User: The target is the NadR/Ttd14 AAA domain-containing protein from bacteria.

Target sequence: MLDKINKRVVLAGGPSTGKTSIINKLKSKNFCCFDEAAREILDKFKLKGLEFKNDPYEISNEIFIKRDIDYNKANLLKCKKNVVFYDRGIHEITAYLNSINMSSDYWNNLPKKYIYDLIFIFNPWEEIYTKDENRIENFSDAKKISPFIHRVYEESGINLIEVPNIGINERINFILKNT

Starting minibinder sequence: MKKITLKELAEIAKKNDPKLAEYAAWFLESLYNDGLEDEIVDYEKGMEFLKKQAKKYEELKKKFAKQ

Predicted structure:
């Protein structure tokens, strides 16, 4: 019996949304959490002299492989409360490609094979990004990607819940009550 | 039923089955990244999972090469 026994819950959102702190807190509470795929893959490509904007399909393929592993390995695990939290989902690969005008029929259709149970969307937190040029650029990038992330999950038909911009413990409680 | 840690399962597949080696390496890296390497599974069900996913992985690689 390796049929689905865990609810697949995605924590969706771009950079500068506070998701990492939420993931770390959930891990400290012994929940199954699958980390973002992209950092290690981007570091690997950077060592080869490649960056995402220069090789989006090659990098997207490797991020997809990691997220496909994470999607399917949930069927091997006995997780607390029968739930697994994903730091981003497969659909966000398509969102990012769309955001840089690199859409394709392949990437538009591939996520349809992946059915998460619940999506929590983290929005950029505007009130904390007013002070320096690097923060403004990072917030601008987060604002650019956010509507594409919303669109891919809305089009999926999966239940979608926005996380309020409140403190870390309150966000944890909100997520756990709604999971 | 033989129980095994996920890391032992992946290491056996990586080392002893050439058809599984590349996928098992990805899987092992994923386990360490998520702190799940010590989780316990049934050996036969776990190996069946890896064989199925490795076959799927090889099919995906062919599709990526055609892009």

Expert: All structures and binding effects here are computed rather than measured, and may be mistaken.

User: The starting design is the template until a mutant beats it. In F64E, the binder's F64 normally rests against target N61, F64, I65 and Y106. True or false: this mutant would outperform the template.

Expert: False, it is predicted to do far worse, with no reliable bound arrangement. A charged glutamate is probably a poor substitute for an aromatic ring in this largely nonpolar patch.

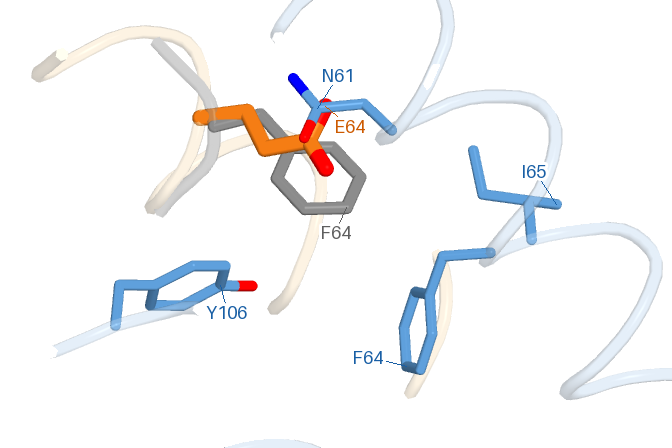
F64E overlaid on the template's pose near target N61, F64, I65 and Y106, with the old side chain gray, the new one orange and target residues blue. These views use one predicted model apiece and draw its polar contacts as dashes; a bond that most other predictions lack is treated as absent in the text.

User: Binder S30 hydrogen-bonds to target D70 and K73, and binder N33 to target E40. Rank S30A+N33F against the template: which binds more strongly?

Expert: The template, by a wide predicted margin. The mutant's placement is uncertain. Both swaps remove hydrogen-bonding side chains facing charged residues, so either could be responsible.

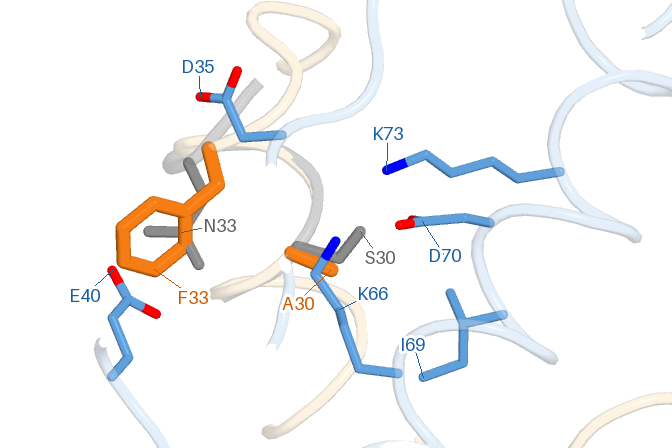
S30A+N33F overlaid on the template's pose near target E40, D70 and K73.

User: Assume S30N alone replaces that serine beside target D70 and K73. Is binding predicted to drop?

Expert: Yes, it is predicted to drop, and no dependable pose emerges. Asparagine can also hydrogen-bond, so the site probably needs serine's small size or exact geometry as well as polarity.

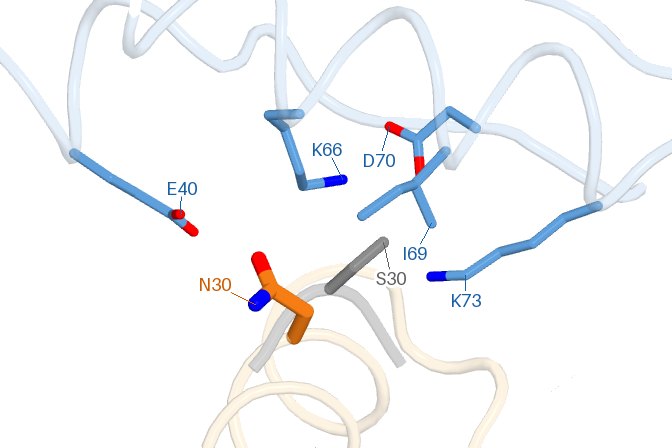
S30N beside target K66, D70 and K73.

User: Binder D34 touches target F34, hydrogen-bonds to the backbone of D35 and forms a salt bridge with K73, but lies near the acidic D35 and D70. True or false: D34K would outperform the template.

Expert: False, it is expected to fall far behind, without a convincing pose. Lysine might suit the nearby acids, but it would repel target K73 and cannot accept a backbone hydrogen bond, which apparently matters more.

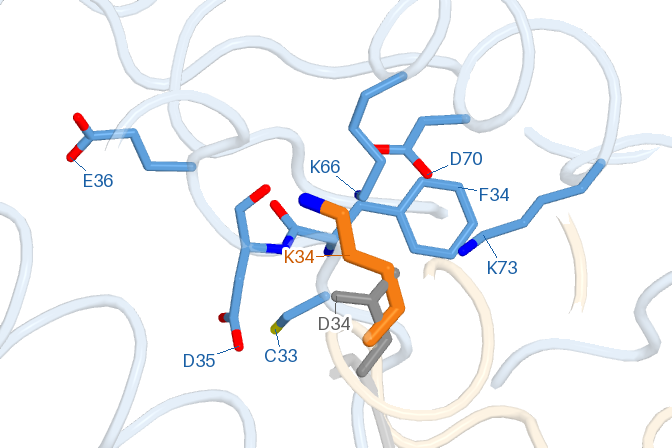
D34K overlaid on the template's pose near target F34, D35, D70 and K73.

User: Binder F27 lies against target I69 and L76, and binder K45 against target L2. How does F27M+K45N rank against the template?

Expert: The template is predicted to bind far more strongly, and the mutant has no settled position. Flexible methionine may fill the nonpolar surface less well than a ring, though the shorter residue at 45 could also contribute.

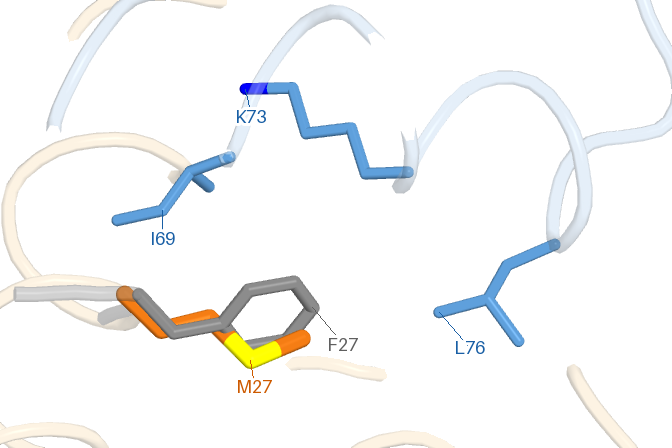
F27M overlaid on the template's pose near target I69, K73 and L76.

User: Binder Y57 touches target I65, while binder Q67 hydrogen-bonds to target N61 and leans on Y106. With Y57P+Q67D, is binding predicted to drop?

Expert: Yes, predicted binding falls and the pose becomes uncertain. Proline probably disturbs the binder's third helix, and aspartate has less reach than glutamine. Their effects cannot be separated here.

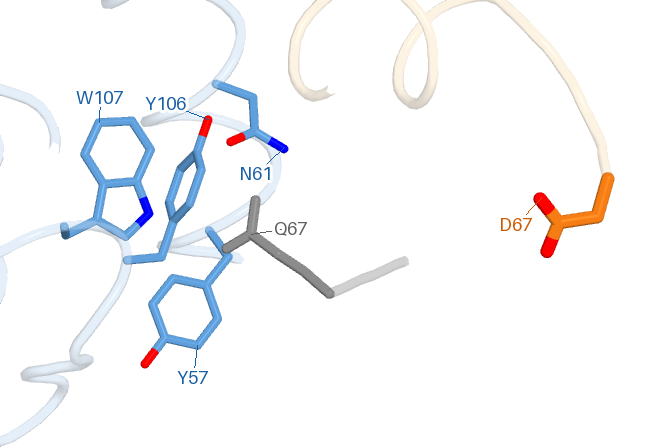
Q67D overlaid on the template's pose near target N61, Y106 and W107.

User: Binder L6 only grazes target L76 and L77, and binder D34 bonds to target K73 and the D35 backbone. True or false: L6F+D34S would outperform the template.

Expert: False, it is predicted to underperform badly, with no trustworthy pose. Serine cannot keep the salt bridge, a plausible cause given D34K, but the bulkier residue at 6 may share the blame.

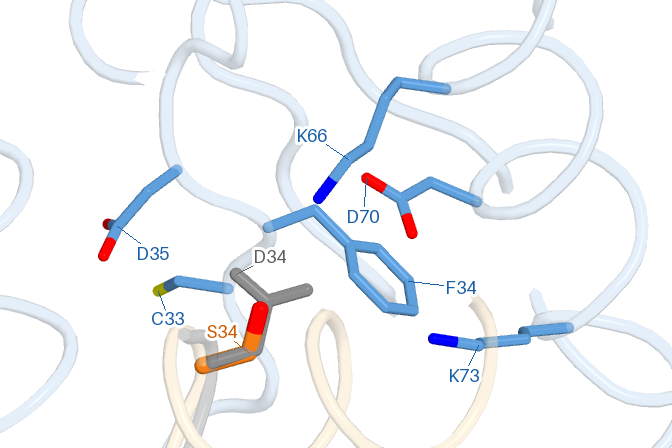
D34S near target F34, D35 and K73.

User: Y57H changes only the binder tyrosine that touches target I65. Which binds more strongly, mutant or template?

Expert: The template appears stronger in the predictions, which cannot place the mutant with confidence. A smaller, more polar ring probably covers the isoleucine less well.

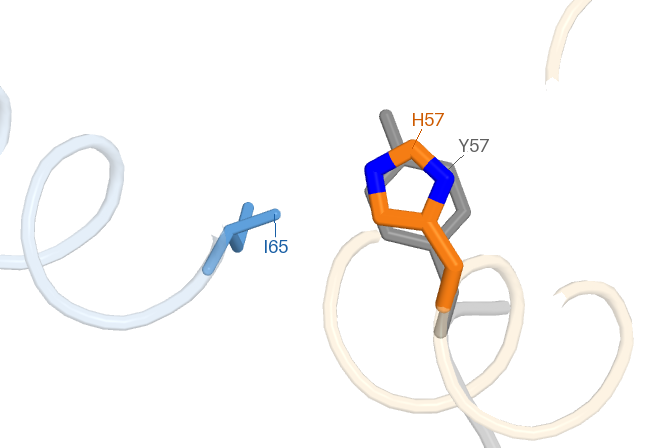
Y57H beside target I65.

User: Binder K63 sits close to another positive charge, target K113. Assume K63E is introduced. Is binding predicted to drop?

Expert: No, it is predicted to rise sharply, and this mutant becomes the template. E63 settles against target Y106, and binder L36 gains contact with target K73 and L77. Removing repulsion between the lysines is the likely benefit, as no salt bridge to K113 appears.

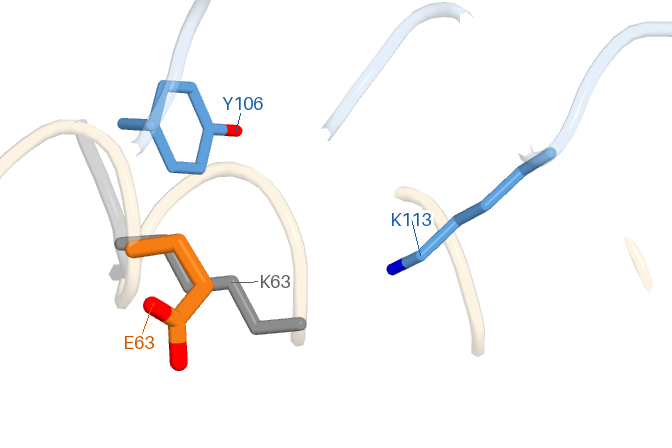
K63E near target Y106 and K113.

User: Binder F49 rests on target N72 and L76. True or false: F49V would outperform the new template.

Expert: False, its predicted binding is far weaker. V49 touches target L2, N75 and L76 but leaves N72. Despite some new contacts elsewhere, binder D34 loses its bond to the target D35 backbone, binder F64 leaves target I65, and binder Q67 loses its bond to target N61. The large ring may help seat the whole binder.

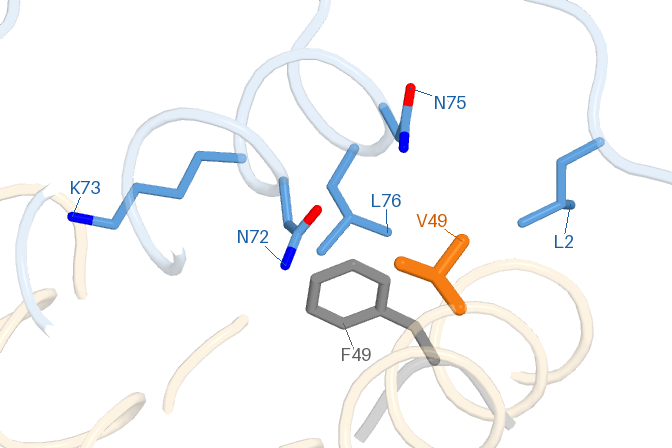
F49V among target L2, N72, N75 and L76.

User: Binder L36, in a loop, contacts target F34, K73 and L77. Rank L36Q against the template: which is stronger?

Expert: Neither; they look equivalent in the predictions, so the template stays. Q36 hydrogen-bonds to target K73, and binder F27 gains contact with that lysine. These gains seem to offset the lost leucine packing.

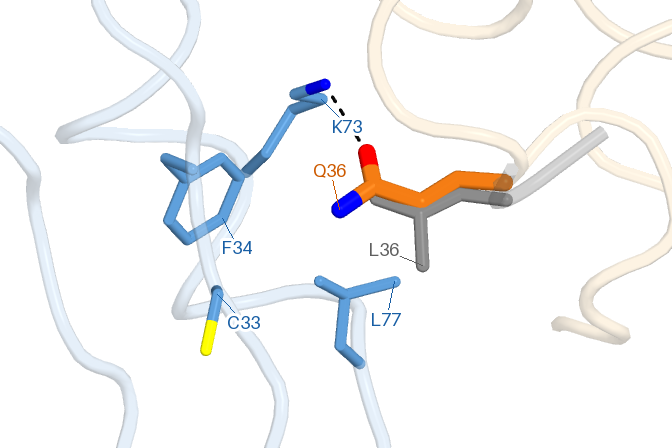
L36Q near target F34, K73 and L77.

User: In the current template, binder N33 only brushes target D35, E40 and K66. Would N33H lower predicted binding?

Expert: No, it is predicted to rise, and N33H joins K63E in the template. H33 lies against target D35 and hydrogen-bonds to the backbone of E36. Histidine likely helps by offering a ring for packing while remaining polar enough for this acidic loop.

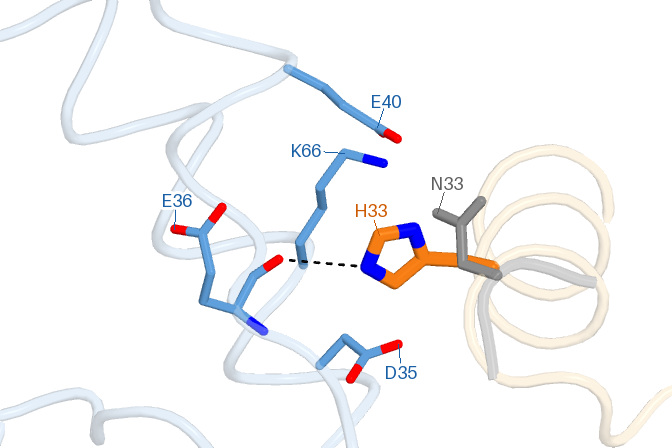
N33H near target D35, E36, E40 and K66.

User: Binder W26 covers target E62, I65, K66 and I69, and binder L36 still contacts target F34, K73 and L77. True or false: W26R+L36Q would outperform the template.

Expert: True, it is predicted to bind better, and both swaps enter the template. R26 forms a salt bridge with target E62 while still touching I65. Q36 touches target F34 and hydrogen-bonds to K73. Binder F27 also gains target K73, and binder S30 and H33 gain K66. Since L36Q alone tied earlier, arginine's charge pairing is the likelier source, although W26R is not tested alone.

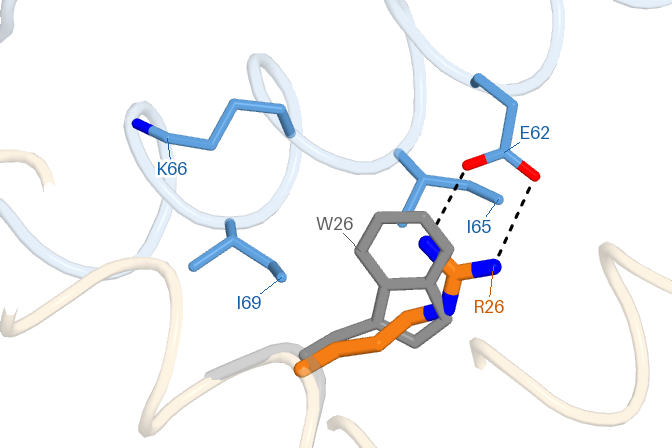
W26R near target E62, I65, K66 and I69.

User: Binder F27 now spans target I69, K73 and L76. Which binds more strongly, F27V or the template?

Expert: The template is predicted to be far stronger. V27 reaches only target I69, and hydrogen bonds from binder H33 to the target E36 backbone and from binder E63 to target Y106 disappear. Valine seems too short to span this surface, and it is also less comfortable in a helix.

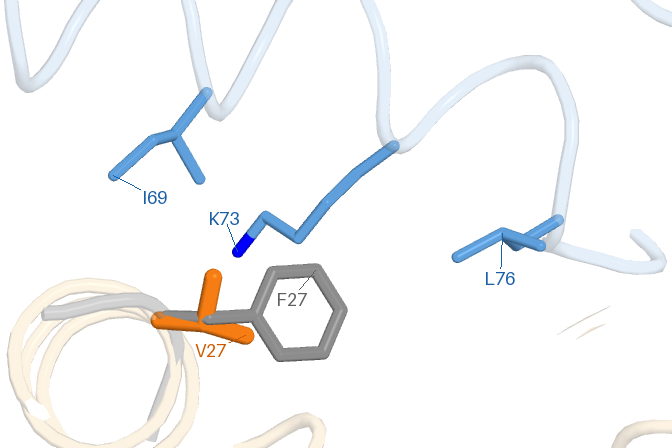
F27V near target I69, K73 and L76.

User: Binder K3 makes only glancing contact with target M1. Assume K3M is introduced. Is binding predicted to drop?

Expert: No, it is predicted to stay level, and the swap is not kept. M3 makes no lasting target contact, though binder K45 picks up target L2. Position 3 is probably too peripheral to matter much.

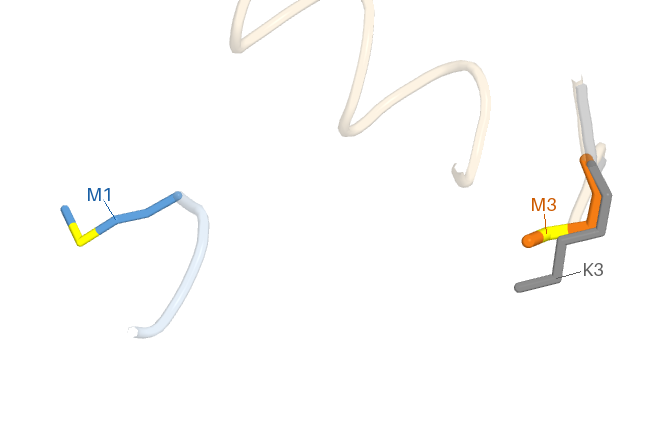
K3M near target M1.

User: Binder S30 touches target K66 and hydrogen-bonds to D70 and K73. Binder F64 nestles among target N61, F64, I65, Y106 and W107. True or false: S30Y+F64A would outperform the template.

Expert: False, it is expected to do much worse. Y30 keeps only the contact with target K66, and A64 hardly reaches target N61 and Y106. The salt bridge from binder D34 to target K73 goes too, along with hydrogen bonds from binder H33 and E63. Crowding at 30 and a gap at 64 are both plausible causes.

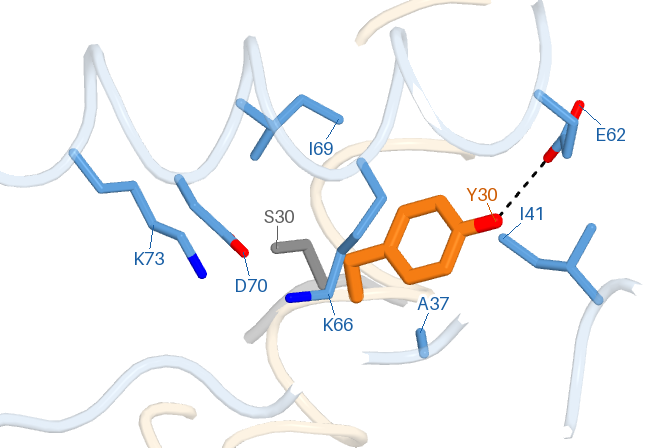
S30Y near target K66, D70 and K73.

User: Binder D34 now pairs with target K66 and K73 as well as the D35 backbone, and binder V41 touches target L76. How does D34P+V41E rank against the template?

Expert: The template is far stronger in the predictions. The binder shifts, leaving P34 against target C32, E41 without a stable contact, and binder F27 away from target I69. Proline removes the charge pairing and may distort the second helix, while glutamate is a poor partner for leucine. Either could drive the loss.

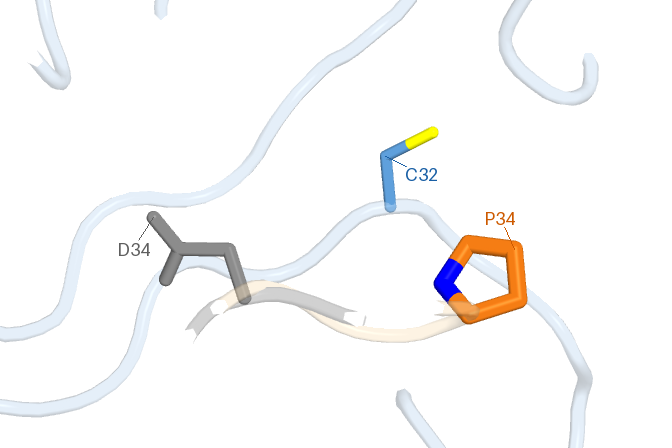
D34P near target C32, with the old binder overlaid on the new pose.

User: Binder G46 has no consistent target contact, and binder F49 rests on target N72 and L76. With G46Y+F49L, is binding predicted to drop?

Expert: Yes, it is predicted to drop steeply. Y46 and L49 both touch target L2 and L76, but position 49 leaves target N72, binder V41 leaves target L76, and binder E63 loses its bond to target Y106. Losing the ring at 49 echoes F49V, though the added tyrosine may also crowd its neighbors.

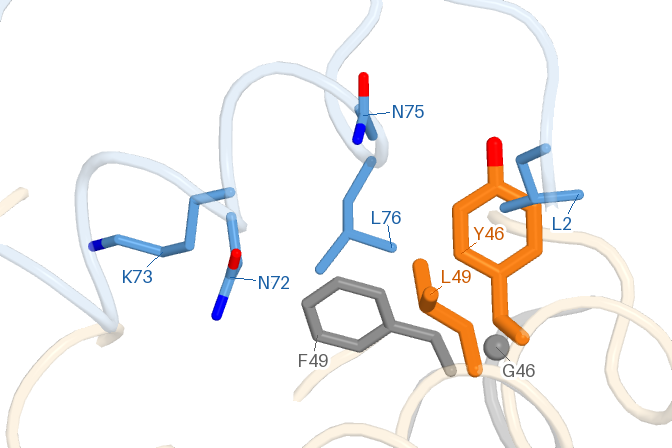
G46Y+F49L among target L2, N72, N75 and L76.

User: Which design comes out best overall?

Expert: The template carrying W26R+N33H+L36Q+K63E. It is predicted to bind far better than the start, with a confidently modelled interface.

Its sequence is: MKKITLKELAEIAKKNDPKLAEYAARFLESLYHDGQEDEIVDYEKGMEFLKKQAKKYEELKKEFAKQ

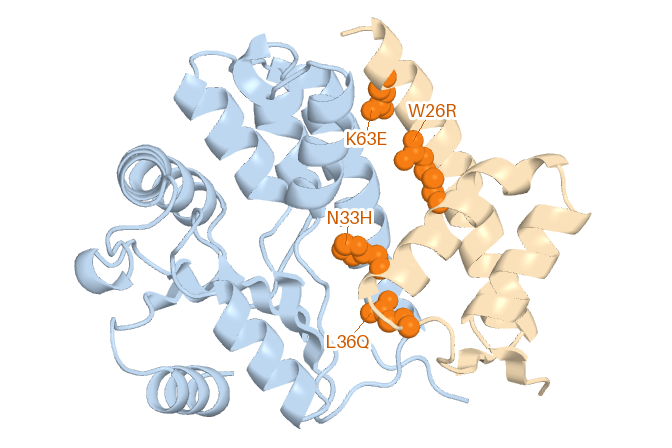
The final complex, with the target pale blue, the binder pale orange and the side chains that differ from the start as orange spheres.

User: What does this target want from a binder?

Expert: The predictions favor large aromatic side chains along the target helix running from N61 to L76. Binder F27 covers target I69, K73 and L76; binder F49 meets target N72 and L76; binder Y57 covers target I65; and binder F64 fills the patch around target F64, Y106 and W107.

They also favor closely fitted polar groups: a small serine at binder 30 for target D70 and K73, aspartate at 34 for target K66, K73 and the D35 backbone, and histidine at 33 for the target's acidic loop. Glutamate suits binder 63 near target Y106 and K113, and arginine at 26 appears to suit target E62. Binder 36 accepts leucine or glutamine, and 3 accepts lysine or methionine.

The predictions argue against shrinking the aromatic anchors, putting charge at binder 64, enlarging S30, or placing lysine at 34 or 63, where target lysines are close. Prolines in the binder's helices also look unfavorable, though they appear only alongside other swaps.